# Binder replacements against Vibrio citrate lyase acyl carrier protein

Target, citrate lyase acyl carrier protein from Vibrio: MEILQRSYAGTLESSDVLVEVSPASSCSIDVEIISSVEKQFEPAIRNVIMSTLEEMGVSAVRLSVNDKGALDCVIRARVQAAIMRAAKGNHCHQLVWGAI

Starting minibinder: SRVKRLFKRGKKLAIKFEDNGIDEDILIDFITELLIIKYMYMQGYPDYEVEEALEDLFDDYADEIEEVLQ

Predicted complex (target, then binder):
Amino acid sequence: MEILQRSYAGTLESSDVLVEVSPASSCSIDVEIISSVEKQFEPAIRNVIMSTLEEMGVSAVRLSVNDKGALDCVIRARVQAAIMRAAKGNHCHQLVWGAI
Amino acid sequence: SRVKRLFKRGKKLAIKFEDNGIDEDILIDFITELLIIKYMYMQGYPDYEVEEALEDLFDDYADEIEEVLQ
């Protein structure tokens, strides 16, 4: 799946997460995490993000994740929403139908 | 189960939203809410809580649902 444009999903409200997706400058995955929870939980947040990207078939992307205490399920869904918006013109909705 | 029937309904509605030209941001928001509820169900939330969340979601999109079910 190719990231074609910058996109957003989510909010900076309590218990939510704001995800920004943009095209990578190289063939790499670059994830920045800003979290209001303890920094020792950042690796777990990163694992949720990386597994979501793998399931969506994304191999090159720049992500900025600003977490305000979101549950893992919310983080996952917001990453998927931002990717769906960023891959506009692709059939990315089909990849999530199996999850539902 | 009722939970599974409600998820099937949500998936069919999302397909109808797309087929009937509902705004892409509205469609993605609807799909995102379905996914959040599905992930909660997979985490072990009780059926009554998941059912209520799905019914609330359908109520929140009642106008769009009515538009595509004409």

Every structure and binding outcome here is computed; none is measured.

## Isoleucine 15 to glutamine

Q: Ile15, in the binder's first helix, rests against target Trp97. Should glutamine here go into affinity maturation?

A: Optional; predicted binding seems unaffected. Gln15 only grazes the ring, suggesting that this hydrophobic contact is dispensable. The starting design remains the baseline.

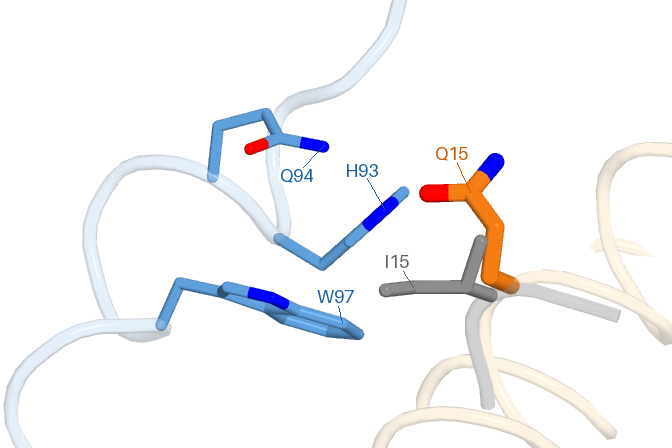
Isoleucine 15 to glutamine near target His93 and Trp97, with the old side chain gray, the new one orange and target residues blue. Only one of the repeated predictions is pictured each time, with dashes for its possible hydrogen bonds; only those that persist from model to model count as bonds in the text.

## Isoleucine 28 to methionine

Q: Ile28, in the binder's second helix, meets target Ala81, Met84 and Arg85. Would methionine make the binder better?

A: Probably not; predicted binding looks unchanged. Met28 keeps those partners as the binder shifts, and contacts gained and lost elsewhere may cancel. The baseline stays.

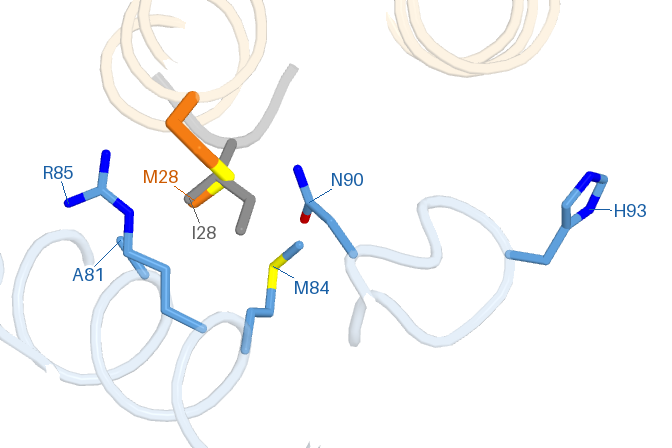
Isoleucine 28 to methionine near target Ala81, Met84 and Arg85.

## Lysine 11 to glutamate, glutamate 24 to alanine, aspartate 29 to glutamate

Q: Binder Lys11 lies against target Trp97 and hydrogen-bonds to its backbone, Glu24 grazes target His93, and Asp29 forms a salt bridge with target Arg85. Is this design stronger or weaker than the baseline?

A: Weaker, by prediction, and it is dropped. No reliable placement emerges, so the responsible replacement is unknown.

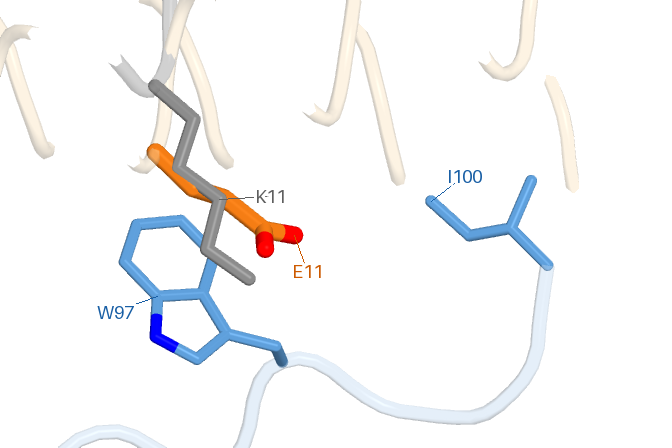
Lysine 11 to glutamate near target Trp97 and Ile100.

## Aspartate 25 to glutamine

Q: Binder Asp25, in the second helix, forms a salt bridge with target Arg85. True or false: glutamine strengthens binding.

A: False; predicted binding weakens, so Asp25 stays. The bound arrangement is uncertain, but a neutral amide probably cannot stand in for the lost charge.

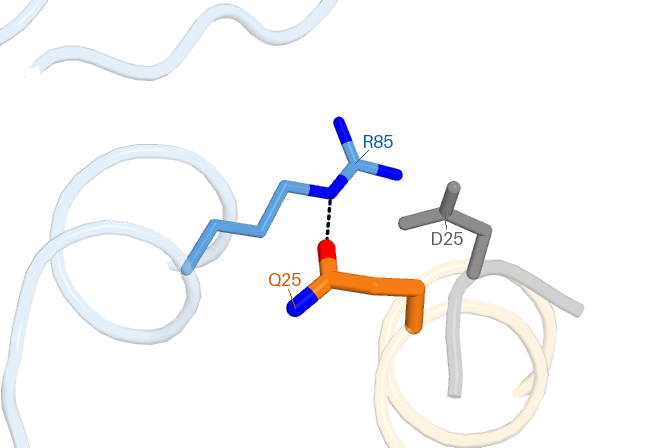
Aspartate 25 to glutamine near target Arg85.

## Lysine 11 to tyrosine

Q: Binder Lys11 touches target Trp97 and bonds to its backbone. Tyrosine instead: good idea or bad?

A: Bad idea; modelled binding drops, and Lys11 stays. The design finds no convincing fit, perhaps because the site prefers a flexible, positive side chain to a bulky ring.

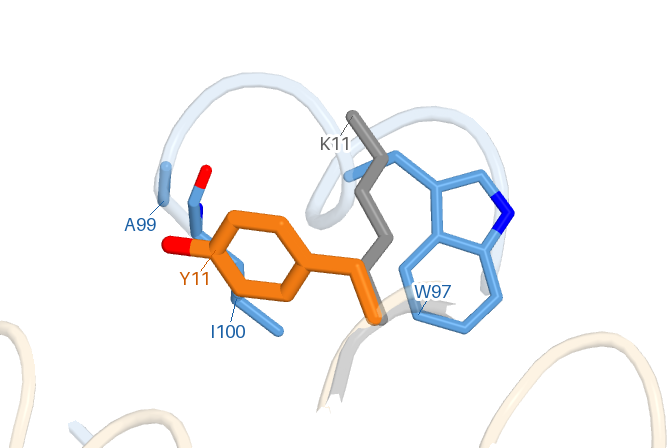
Lysine 11 to tyrosine, overlaid on the baseline's pose, near target Trp97 and Ile100.

## Tyrosine 45 to methionine

Q: Tyr45, in a binder loop, brushes target Leu71. Could you please say whether methionine makes binding tighter or looser?

A: Neither; it is predicted to bind about as well. Met45 makes no lasting target contact, suggesting a peripheral position. The baseline stands.

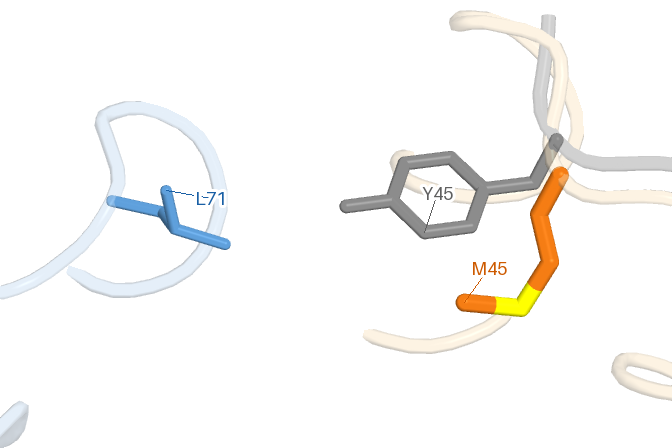
Tyrosine 45 to methionine near target Leu71.

## Threonine 32 to serine, isoleucine 36 to valine, glutamine 43 to glutamate

Q: Along the binder's second helix, Thr32 meets target Ala77 and Ala81, Ile36 meets target Val74 and Ala77, and Gln43 has no consistent partner. Should these replacements go into affinity maturation?

A: Yes; they seem to boost predicted binding, and all three enter the baseline. Ser32 hydrogen-bonds to target Arg78 and the Ala77 backbone, Val36 keeps target Val74, and Glu43 grazes target Cys73. Smaller side chains may let the helix settle closer, since binder Leu35 and Tyr39 now press against target Gln80. No single replacement can be credited.

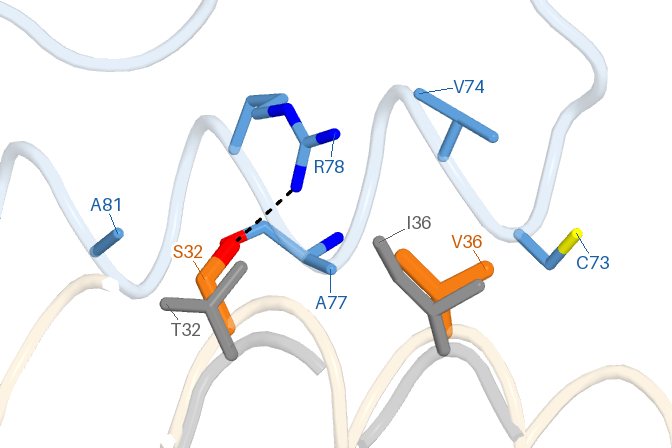
Isoleucine 36 to valine and threonine 32 to serine near target Val74, Ala77 and Arg78.

## Lysine 11 to isoleucine, glutamate 33 to glutamine, tyrosine 39 to aspartate

Q: Binder Lys11 touches target Trp97, and Glu33 pairs with target Arg78. Binder Tyr39 covers target Cys73, Arg76, Ala77 and Gln80, hydrogen-bonding to the last. Would these replacements make the binder better?

A: Probably not; the prediction looks far worse, and none is kept. No dependable complex forms. Losing both the ring and the salt bridge is a plausible cause.

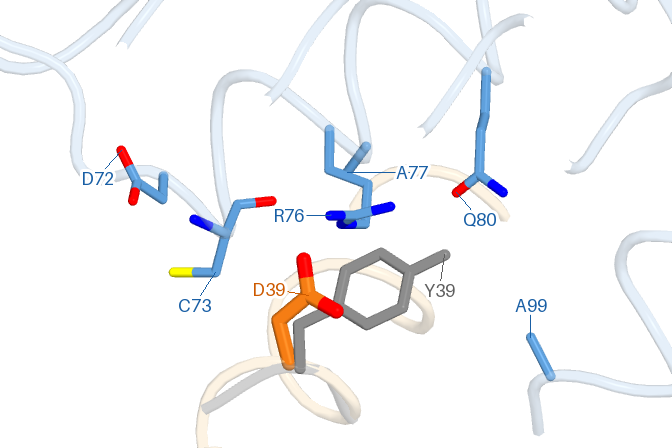
Tyrosine 39 to aspartate, overlaid on the baseline's pose, near target Cys73, Arg76 and Gln80.

## Lysine 11 to arginine

Q: Binder Lys11 leans on target Trp97. Does arginine give a stronger or weaker binder?

A: Neither; predicted binding is equivalent, and Lys11 stays. Arg11 instead touches target Ile100 and hydrogen-bonds to its backbone. Another long, positive side chain apparently serves as well.

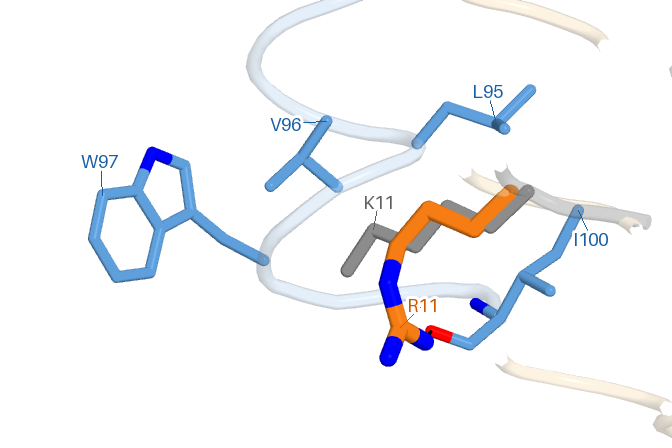
Lysine 11 to arginine near target Trp97 and Ile100.

## Glutamate 33 to asparagine, valine 36 to leucine, tyrosine 39 to asparagine

Q: Binder Glu33 pairs with target Arg78, Val36 touches target Val74, and Tyr39 spans target Cys73, Arg76, Ala77 and Gln80. True or false: these replacements strengthen binding.

A: False; computed binding gets weaker, so the baseline holds. The binder shifts, and although Leu36 adds target Cys73 and Ala77, Asn33 loses the salt bridge and Asn39 reaches only target Cys73 and Arg76. The losses likely outweigh the extra packing.

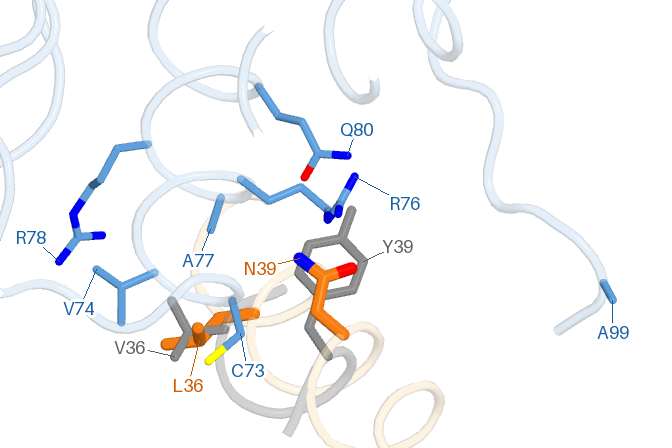
Tyrosine 39 to asparagine and valine 36 to leucine near target Cys73, Val74 and Arg76.

## Serine 32 to glutamine

Q: Binder Ser32 hydrogen-bonds to target Arg78 and the Ala77 backbone. Glutamine here: good idea or bad?

A: Bad idea; predicted binding drops, and Ser32 stays. Gln32 still bonds to target Arg78 and touches Ala81, but the backbone bond and binder Glu33's salt bridge disappear. The longer side chain may crowd this spot.

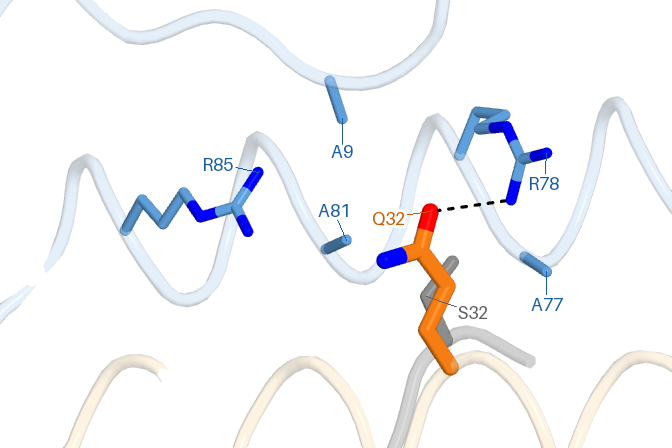
Serine 32 to glutamine near target Ala77, Arg78 and Ala81.

## Lysine 11 to arginine, alanine 14 to aspartate, tyrosine 39 to arginine

Q: Binder Lys11 and Ala14 touch target Trp97, while Tyr39 covers the patch around target Arg76 and Gln80. Would you kindly say whether this design binds more tightly or more loosely?

A: Far more loosely, by prediction, and it is discarded. Its placement is unreliable. Arg11 alone is tolerated, so suspicion falls on Asp14, a charge beside an aromatic ring, and Arg39, which target Arg76 may repel.

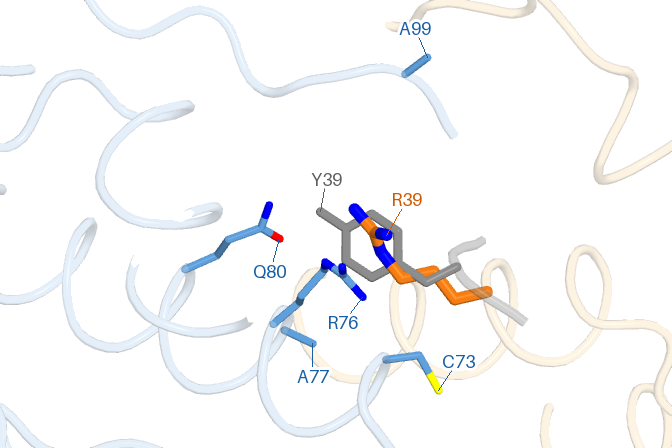
Tyrosine 39 to arginine near target Cys73, Arg76 and Gln80.

## Tyrosine 39 to phenylalanine

Q: Binder Tyr39 combines ring packing with a hydrogen bond to target Gln80. Should phenylalanine go into affinity maturation?

A: No; it seems to undermine predicted binding, so Tyr39 stays. Phe39 still touches target Cys73, Arg76 and Gln80, but the hydrogen bond is gone and the binder shifts. The hydroxyl probably helps anchor the helix.

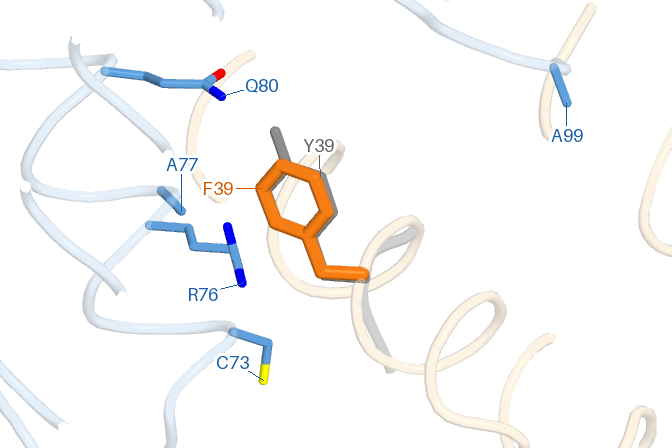
Tyrosine 39 to phenylalanine near target Cys73, Arg76 and Gln80.

## Isoleucine 28 to methionine, alongside Ser32, Val36 and Glu43

Q: Binder Ile28 still meets target Ala81, Met84 and Arg85. Would methionine make this baseline better?

A: Probably, yes; predicted binding is far stronger, and Met28 is carried forward. It touches target Ala81 and Arg85 as the binder shifts. Binder Glu18 gains a hydrogen bond to the backbone of target Cys92, Leu35 meets target Ala77, and Met40 meets target Cys73, although binder Asp29 loses its salt bridge. Flexible methionine may permit a better seating once the neighbouring helix turns carry smaller side chains.

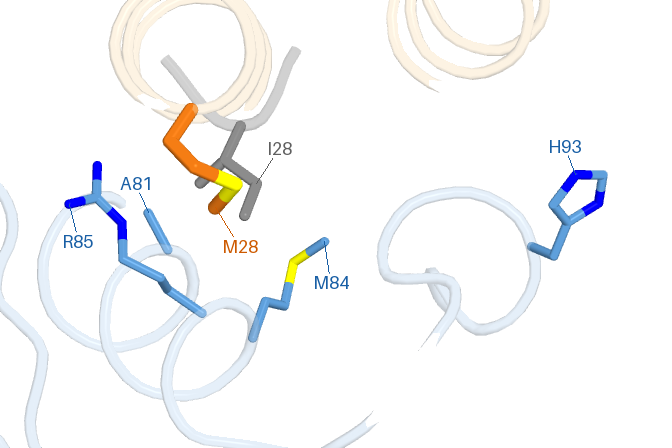
Isoleucine 28 to methionine near target Ala81, Met84 and Arg85.

## Glutamate 24 to glutamine, isoleucine 31 to methionine, leucine 35 to isoleucine

Q: Binder Glu24 grazes target Arg85 and His91, Ile31 touches target Met84, and Leu35 nestles among target Ala77, Gln80, Ala81 and Trp97. Is this design stronger or weaker than the baseline?

A: Much weaker, by prediction, and it is dropped. No trustworthy fit emerges. Isoleucine's branching near the backbone might disrupt packing at position 35, but the replacements cannot be separated.

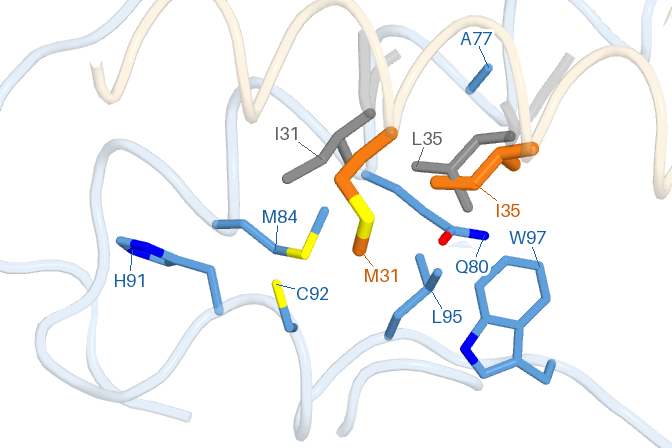
Leucine 35 to isoleucine and isoleucine 31 to methionine near target Gln80, Met84 and Trp97.

## Leucine 27 to tyrosine

Q: Binder Leu27, in the second helix, touches target Cys92. True or false: tyrosine strengthens binding.

A: False; modelled binding is essentially unchanged, and Leu27 stays. Tyr27 has no stable target partner, though gains elsewhere, including binder Asp29's restored salt bridge with target Arg85, may compensate.

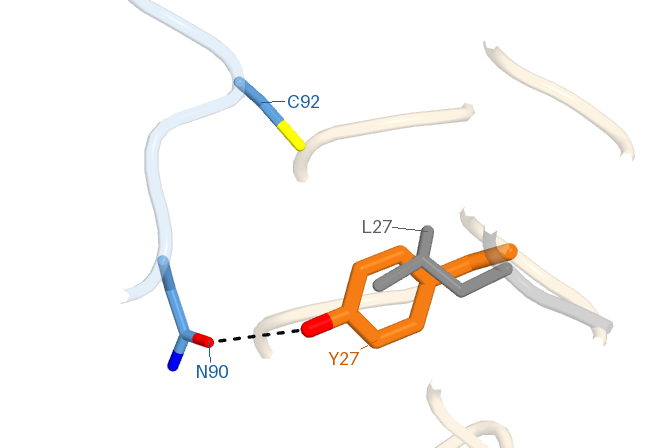
Leucine 27 to tyrosine near target Asn90 and Cys92.

## Isoleucine 15 to glutamine, alongside Met28

Q: Binder Ile15 now lies against target Cys92 and His93. Glutamine here: good idea or bad?

A: Good idea; predicted affinity rises, and Gln15 joins the baseline. It keeps target Cys92, while binder Phe7 and Lys38 gain contacts with target Trp97, and Leu35 with target Leu95. An amide may suit these surroundings, which are more polar than the position's original tryptophan partner.

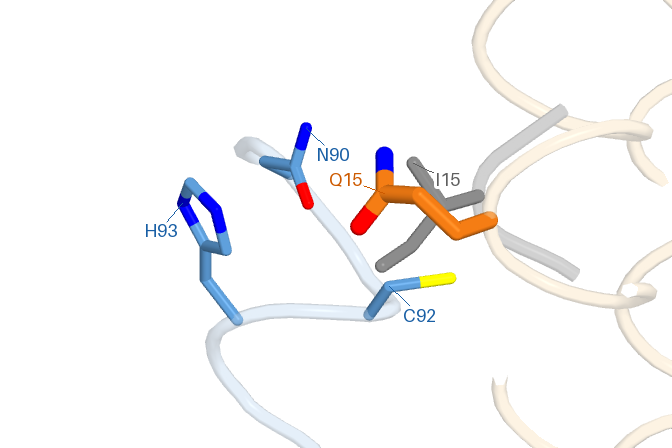
Isoleucine 15 to glutamine near target Asn90, Cys92 and His93.

## Glutamate 18 to serine

Q: Binder Glu18, in the first helix, lies along target Asn90, His91 and Cys92, hydrogen-bonding to the backbone of the latter two. Could you please say whether serine binds more tightly or more loosely?

A: More loosely, by prediction, so Glu18 stays. Ser18 only brushes target Asn90 and is probably too short to make those bonds.

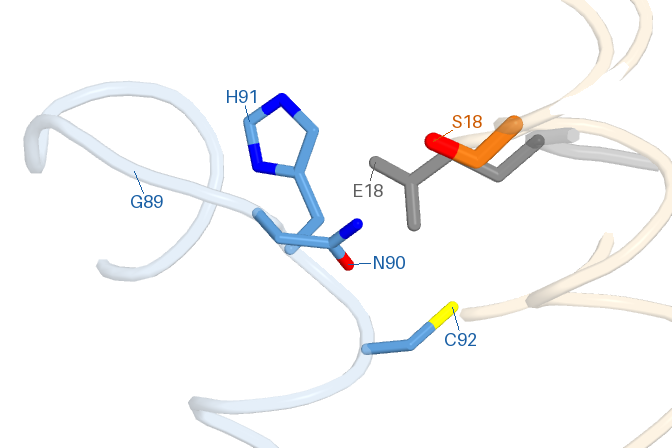
Glutamate 18 to serine near target Asn90, His91 and Cys92.

## What this target wants

The best design, predicted to bind far better than the start, carries isoleucine 15 to glutamine, isoleucine 28 to methionine, threonine 32 to serine, isoleucine 36 to valine and glutamine 43 to glutamate.

Final sequence: SRVKRLFKRGKKLAQKFEDNGIDEDILMDFISELLVIKYMYMEGYPDYEVEEALEDLFDDYADEIEEVLQ

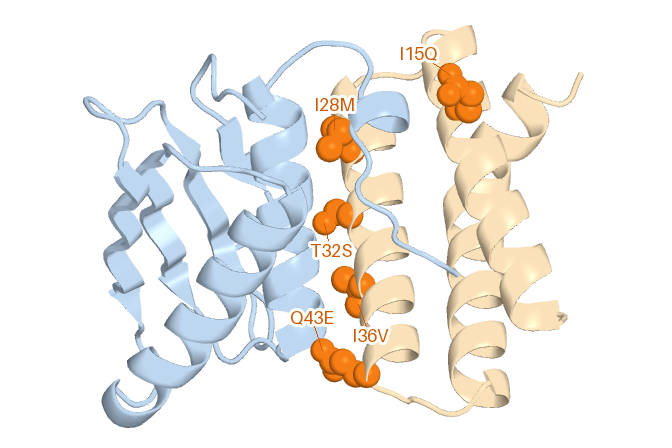
The final complex, with the target pale blue, the binder pale orange and replaced side chains as orange spheres.

The predictions favor a second binder helix that lays hydrophobic Met28, Ile31, Leu35 and Val36 along the target from Val74 to Met84. They favor small, polar Ser32 beside target Arg78, both the ring and hydroxyl of Tyr39 near target Gln80, and acidic Asp25 and Glu33 facing target Arg85 and Arg78. On the first helix, they favor a long, positive residue at 11 near target Trp97, with polar Gln15 beside target Cys92 and Glu18 reaching the target backbone.

They argue against neutralizing binder Asp25, shortening Glu18, putting glutamine at 32 or tyrosine at 11, and replacing Tyr39. They also depend on context: Met28 and Gln15 look neutral in the starting design and improve predicted binding only after other replacements are in place.